Mutating a minibinder against a colicin D immunity protein domain

The target, a colicin D immunity protein domain-containing protein from Microbacteriaceae, has this sequence: MAAPVSRRREIELAALLERFAVLVDGVGEPAFADLYRQHAASLRAEPSPDDRRAIAEDVVATLRVSPGSLADRYLVDDAGQPDRVRSAEYVELVDAVRKRAKHLA

The starting binder, 88 residues long, has this sequence: SEEKAYKKLLKEIKKIGNKQGQLIAAHAMARNLRAKKREAKEKGDEEAAKEYAKLIKIARPVLNEVLDEYFEAKAKDKDFNSPEDLVQ

Computed backbone of the complex, before any changes:
Amino acid sequence: MAAPVSRRREIELAALLERFAVLVDGVGEPAFADLYRQHAASLRAEPSPDDRRAIAEDVVATLRVSPGSLADRYLVDDAGQPDRVRSAEYVELVDAVRKRAKHLA
Amino acid sequence: SEEKAYKKLLKEIKKIGNKQGQLIAAHAMARNLRAKKREAKEKGDEEAAKEYAKLIKIARPVLNEVLDEYFEAKAKDKDFNSPEDLVQ
């Protein structure tokens, strides 16, 4: 029997958050990276409906578009030059994580 | 009152002298409140669970204010790597 839609969405968001956290460390935001890892762990632990909603709302809030926000970043390589590949992945993950969190809320 | 509780929570967070610390503390507060509610429910303490639920609802706008302030400060940081810097 297939997992319920909501459970599959929880696992999918958790996996995205784990990937995203690596790149969030890369833009120099370890506090947000830790937060996303904690949220991913909570989602994998079969959260209550209330906890799931709170996690989703927080993820959406942290990914608001504004100057200085996490949506307003790019990654650099060891030489300090733009890392085009990782930055493209970062932009894709911001969008994917925001969309999945909105649907899970 | 809800406004009084909000101001108290925000005041406690603001005692921390830097924006990153305030952000970390605000999220820790929210996480701790959810944990306390779960503990109360497991014990069958329905009144405690209801009180924690009220605080959880108040914690969201506290977090949002702390988050807004963090991003505003980051935007003014001279070392901030904004994609707009690449276009000139």

The site combines a helical surface of the target, including F32, L35, D51, D58 and T62, with loop residues such as E29 and those from R64 to Y74. The binder meets it with helix 2, helix 3 and a C-terminal loop. Every structure and outcome here is computed, and nothing is measured. Each variant is compared with the template, the best design so far, and mutations always refer to the binder.

1. The R60N variant's predicted engagement with the target fades. In helix 3, R60 lies against target D58 and forms a salt bridge with it. Asparagine, shorter and neutral, keeps no lasting contact, which suggests that this acidic spot favors a long, positive side chain.

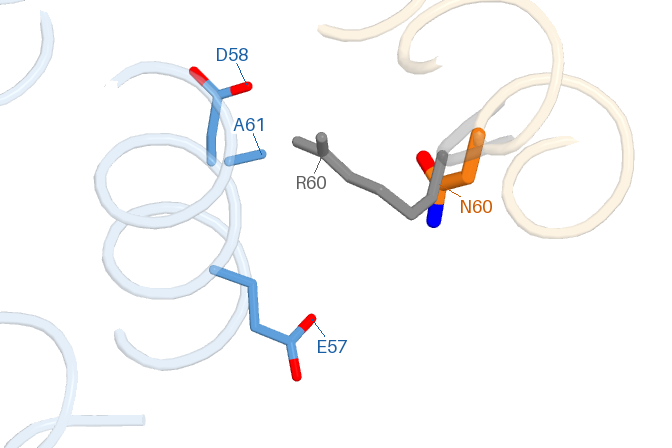
R60N near target E57, D58 and A61, with the old side chain gray, the new one orange and target residues blue. In every panel, a dashed line is a polar contact in that particular model; the description keeps to bonds found in a majority of the models.

2. Here D68E keeps predicted binding about steady. Both acids form a salt bridge from helix 3 to target R64, so the extra methylene seems to be tolerated while the charge is preserved. The template keeps D68.

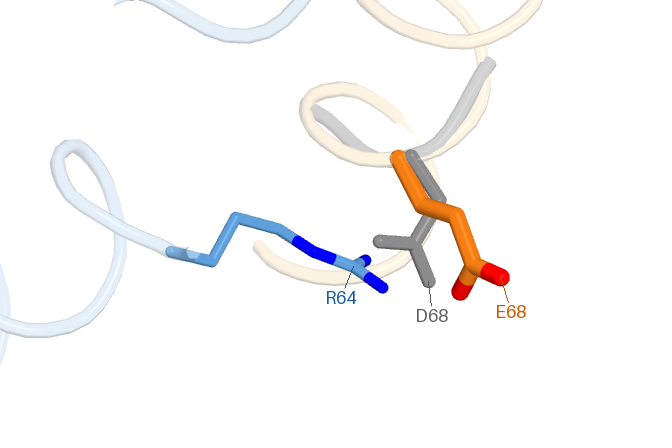
D68E beside target R64.

3. Provided F71M is present, the binder's hold on the target is expected to loosen greatly. The F71 ring in helix 3 nestles among target F32, R64, G68, S69 and L70. Methionine keeps G68 and S69 and reaches T62, but loses the rest. A flexible chain probably fills this hollow less well than a broad, flat ring.

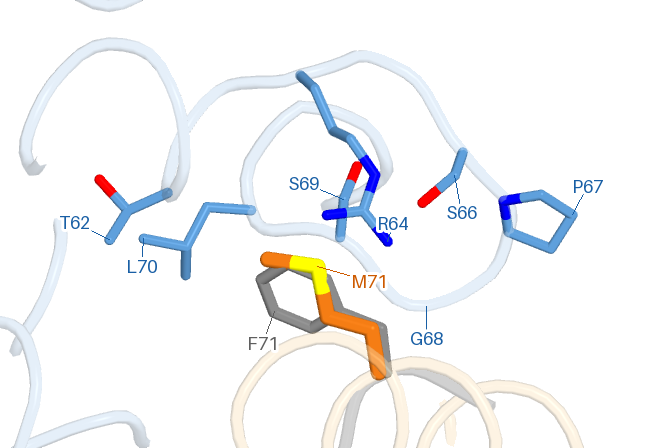
F71M with target T62, R64 and the loop from S66 to L70.

4. The R38K variant's modelled engagement remains about steady. R38 in helix 2 forms a salt bridge with target D51, whereas lysine finds no stable partner. That bridge appears dispensable, perhaps because binder R34 also pairs with D51. The template is unchanged.

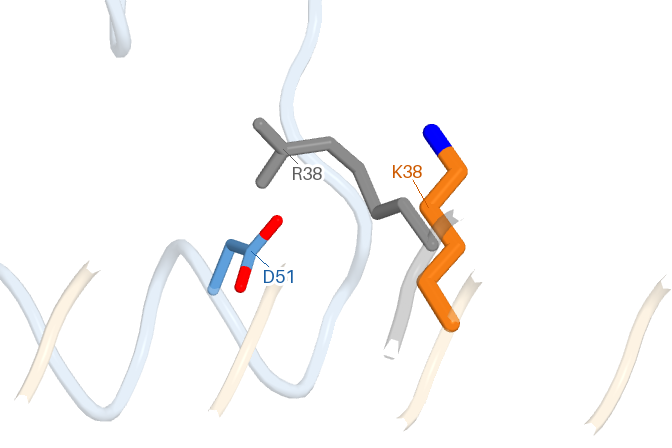
R38K beside target D51.

5. Here R34F lowers predicted binding. From helix 2, R34 pairs with target D51 and rests against target A54. Phenylalanine preserves only the A54 contact, and the links from binder R38 to D51 and binder H27 to target D58 also lapse. A nonpolar ring is plausibly a poor neighbor for the D51 carboxylate.

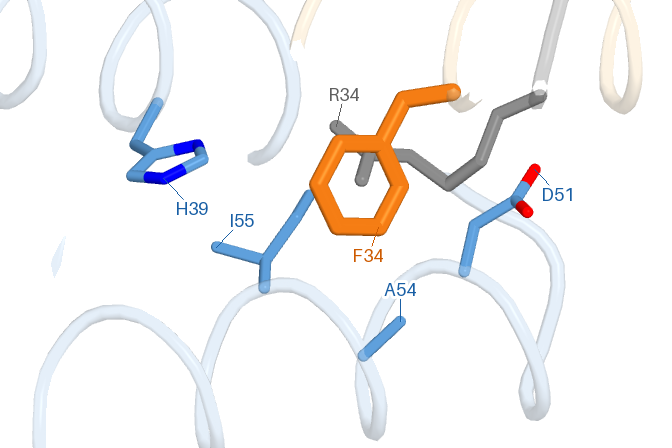
R34F among target H39, D51, A54 and I55.

6. With R31H and R34L together in helix 2, the binder's hold is predicted to loosen. Histidine retains the hydrogen bond that R31 makes to target Q38, but leucine only grazes target D51 and leaves A54. The previous variant casts suspicion on R34L, although the two effects are not separated.

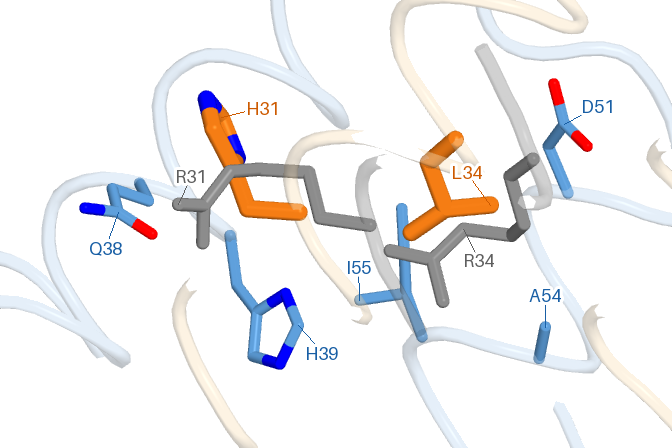
R31H and R34L with target Q38, H39, D51, A54 and I55.

7. The N64H and F71N variant's computed engagement fades. In helix 3, histidine settles against target A61, which N64 only brushes. Asparagine at 71 keeps target G68 and S69 but gives up F32, R64 and L70. Losing the ring is a likely cost, though the contacts do not explain why this pair suffers less than F71M alone.

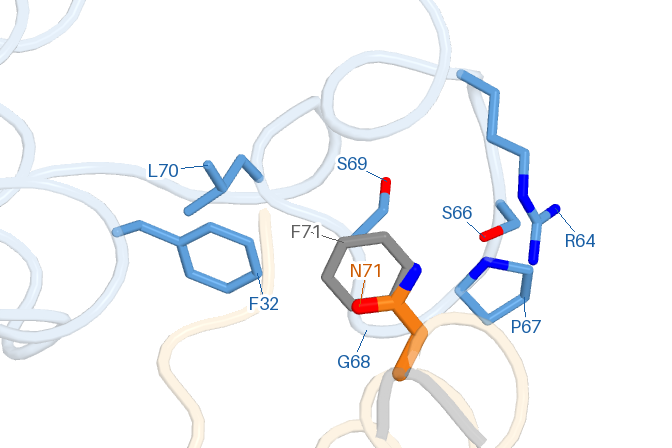
F71N with target F32, R64 and the loop from S66 to L70.

8. Here H27G and P83A together lower predicted binding. H27 in helix 2 touches target L35 and hydrogen-bonds to target D58, and glycine does neither. In the binder's loop, P83 lies along target D72, R73 and Y74, while alanine keeps only D72, adding hydrogen bonds through the backbone. Both mutations remove contact surface, so either could contribute.

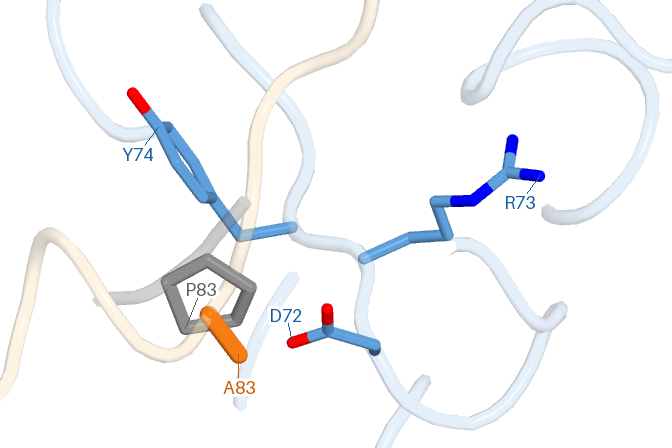
P83A beside target D72, R73 and Y74.

9. Provided K37F and R60Q are both present, the modelled hold loosens sharply. K37 in helix 2 trades its salt bridge with target D50 for a phenylalanine lying against D51, and glutamine at 60 scarcely reaches target D58. Removing positive charge opposite these acids probably explains the decline, in line with R60N.

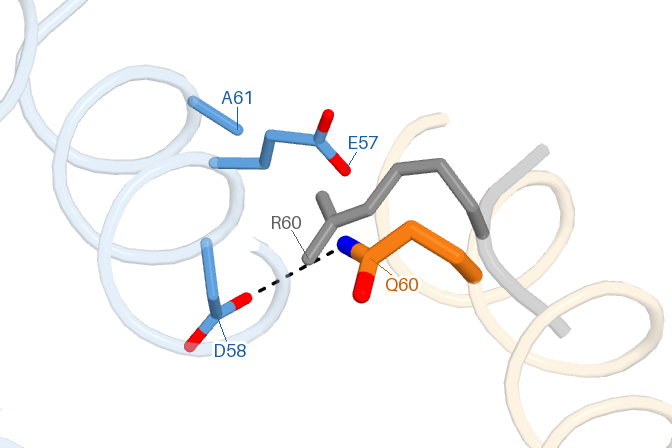
R60Q near target E57, D58 and A61.

10. The H27G variant's predicted engagement fades markedly. The contacts with target L35 and D58 vanish, and nearby binder I24 and R31 lose target A31 and Q38, respectively. Histidine seems to seat this stretch of helix 2, and glycine may also destabilize the helix. Why the loss is milder alongside P83A is unclear.

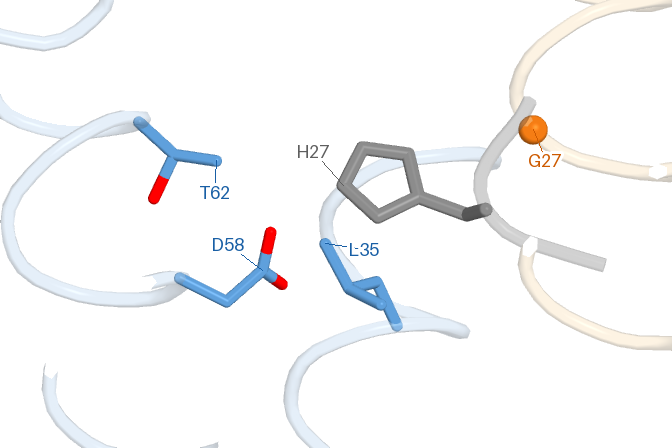
H27G with target L35, D58 and T62.

11. Here L23A and H27R, both in helix 2, lower predicted binding steeply. Alanine falls short of target F32, which L23 touches. Arginine lies against target L35 and D58 without histidine's hydrogen bond, and binder R60 moves its salt bridge from D58 to target E57. Lost nonpolar contact and crowding near D58 are both possible causes.

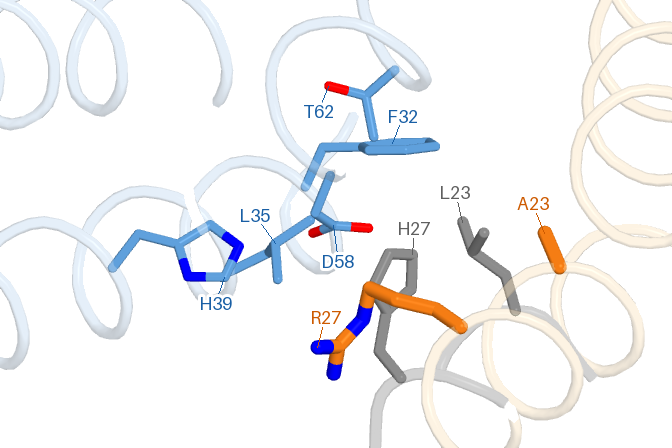
L23A and H27R with target F32, L35, H39, D58 and T62.

12. Provided N64D is present, the binder's hold is expected to tighten. Where asparagine only skims target A61 and R64, the similarly sized aspartate forms a salt bridge with R64, and this charge match probably drives the gain. Around target D51, binder K37 gains a salt bridge while R34 retains only a close contact. This variant becomes the template.

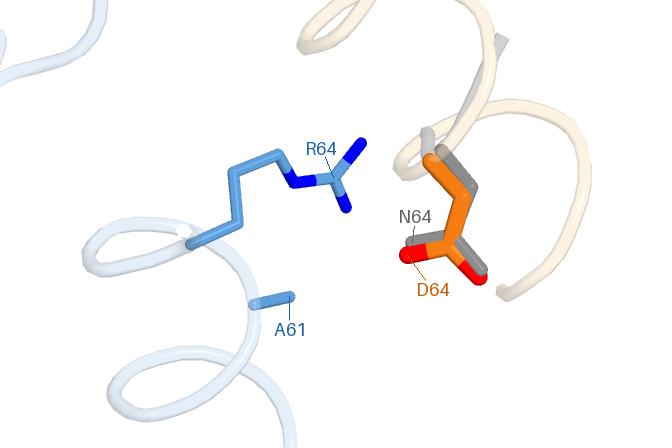
N64D beside target A61 and R64.

13. The R34A and A75F variant's computed engagement falls away sharply. Alanine at 34 loses target D51. In helix 3, A75 sits against target P67, but phenylalanine meets target Y74 instead. The binder shifts on the target, and salt bridges from its K37 and D64 break. The ring may be too bulky for the original fit, although the shift cannot be assigned to either mutation.

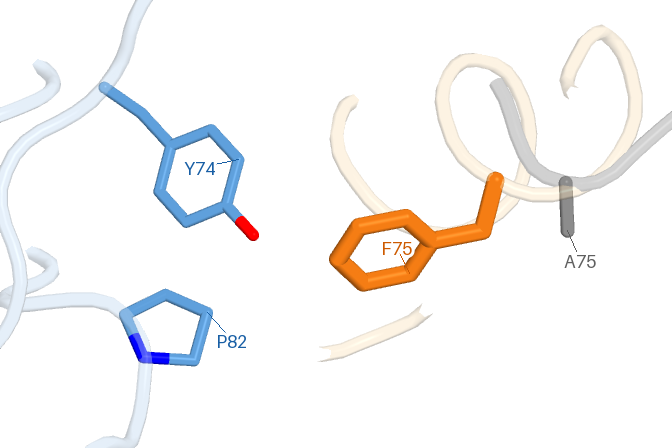
A75F with target Y74 and P82, the old binder overlaid on the new pose.

14. Here H27G, now on the template carrying D64, again lowers predicted binding greatly. Target L35 and D58 lose the histidine, and binder I24 once more parts from target A31. The gain from N64D evidently does not make H27 expendable.

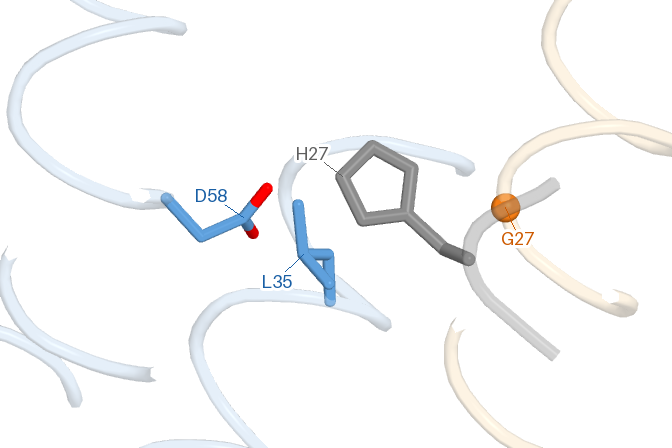
H27G with target L35 and D58.

15. With L67F present, the modelled hold loosens considerably. L67 in helix 3 fits among target F32, A61, T62 and R64, but phenylalanine keeps only F32 and T62. Across in helix 2, binder H27 and R31 lose their hydrogen bonds to target D58 and Q38. The larger ring probably disturbs how both helices sit.

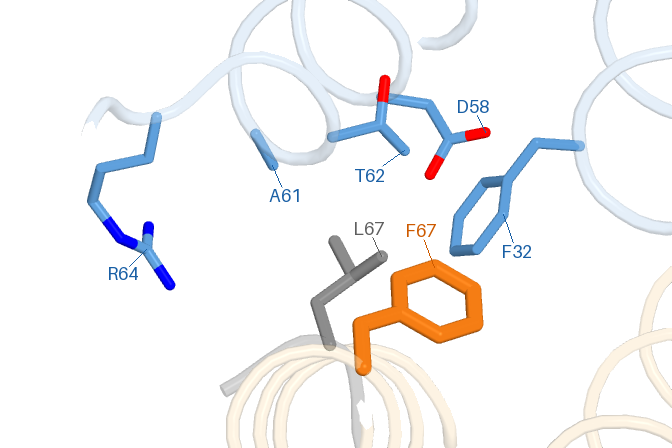
L67F among target F32, D58, A61, T62 and R64.

16. The Q20E and L67I variant's predicted engagement intensifies. In helix 2, glutamate rests against target A31, which Q20 hardly reaches. Isoleucine at 67 keeps target A61 and T62 while releasing F32 and R64. Binder H27 makes closer contact with target D58, although the D64 salt bridge to target R64 lapses. A better overall fit is plausible, but neither mutation can be credited alone. Both join the template.

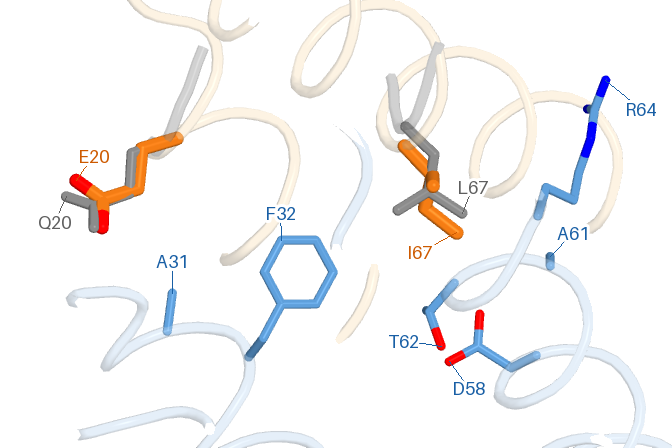
Q20E and L67I with target A31, F32, D58, A61, T62 and R64.

17. Here L23D and S82K together lower predicted binding sharply. Aspartate still touches target F32, but places a charge against a nonpolar ring. In the loop, lysine gives up the hydrogen bond from S82 to target D72 and only brushes target Y74. Binder H27 also loses target D58. Either mismatch could be responsible, and the template stays as it is.

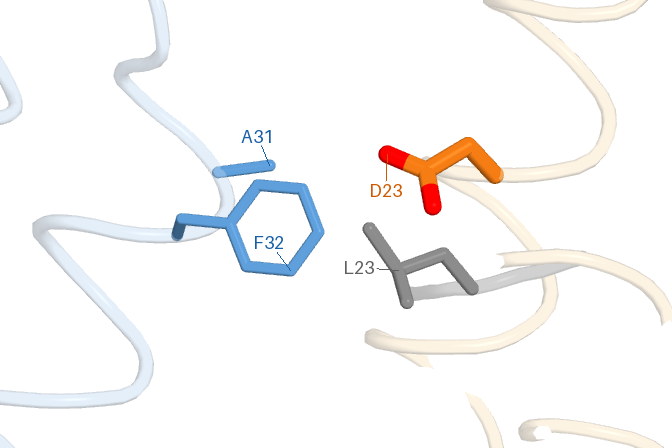
L23D beside target A31 and F32.

The best design is variant 16, which carries Q20E, N64D and L67I and is predicted to bind far better than the start, with a confidently modelled interface: SEEKAYKKLLKEIKKIGNKEGQLIAAHAMARNLRAKKREAKEKGDEEAAKEYAKLIKIARPVLDEVIDEYFEAKAKDKDFNSPEDLVQ

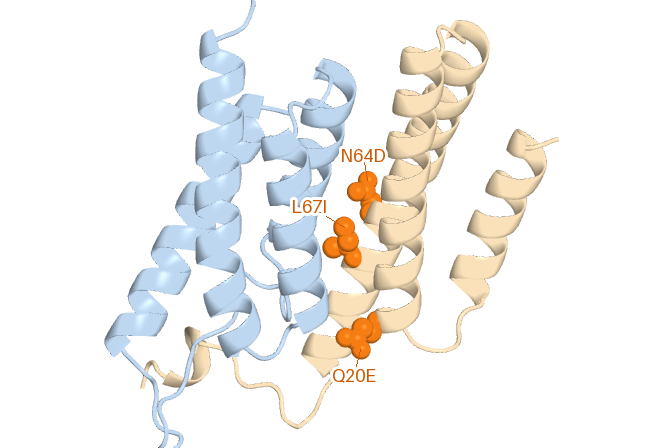
The final complex, with the target pale blue, the binder pale orange and the side chains that differ from the start as orange spheres.

The predictions favor a binder that covers target F32 and its surroundings with well-fitted side chains. The clearest needs are phenylalanine at binder position 71, against the target's G68 to L70 loop, and histidine at 27, spanning target L35 and D58. Position 67 suits a medium aliphatic residue, with isoleucine favored in combination with E20. Leucine at 23, alanine at 75 and the loop's S82 and P83 also seem worth keeping, though they are changed only in paired mutations.

Around this center, the predictions favor complementary charge. Arginines at binder positions 34 and 60 face target D51 and D58, while position 38 tolerates lysine. Near target R64, position 68 accepts either acid, and aspartate is preferred to asparagine at 64, even though its salt bridge does not persist in the final model. The changes to avoid are glycine at 27, an aromatic ring at 67, loss of the ring at 71, and neutral replacements for R34 or R60.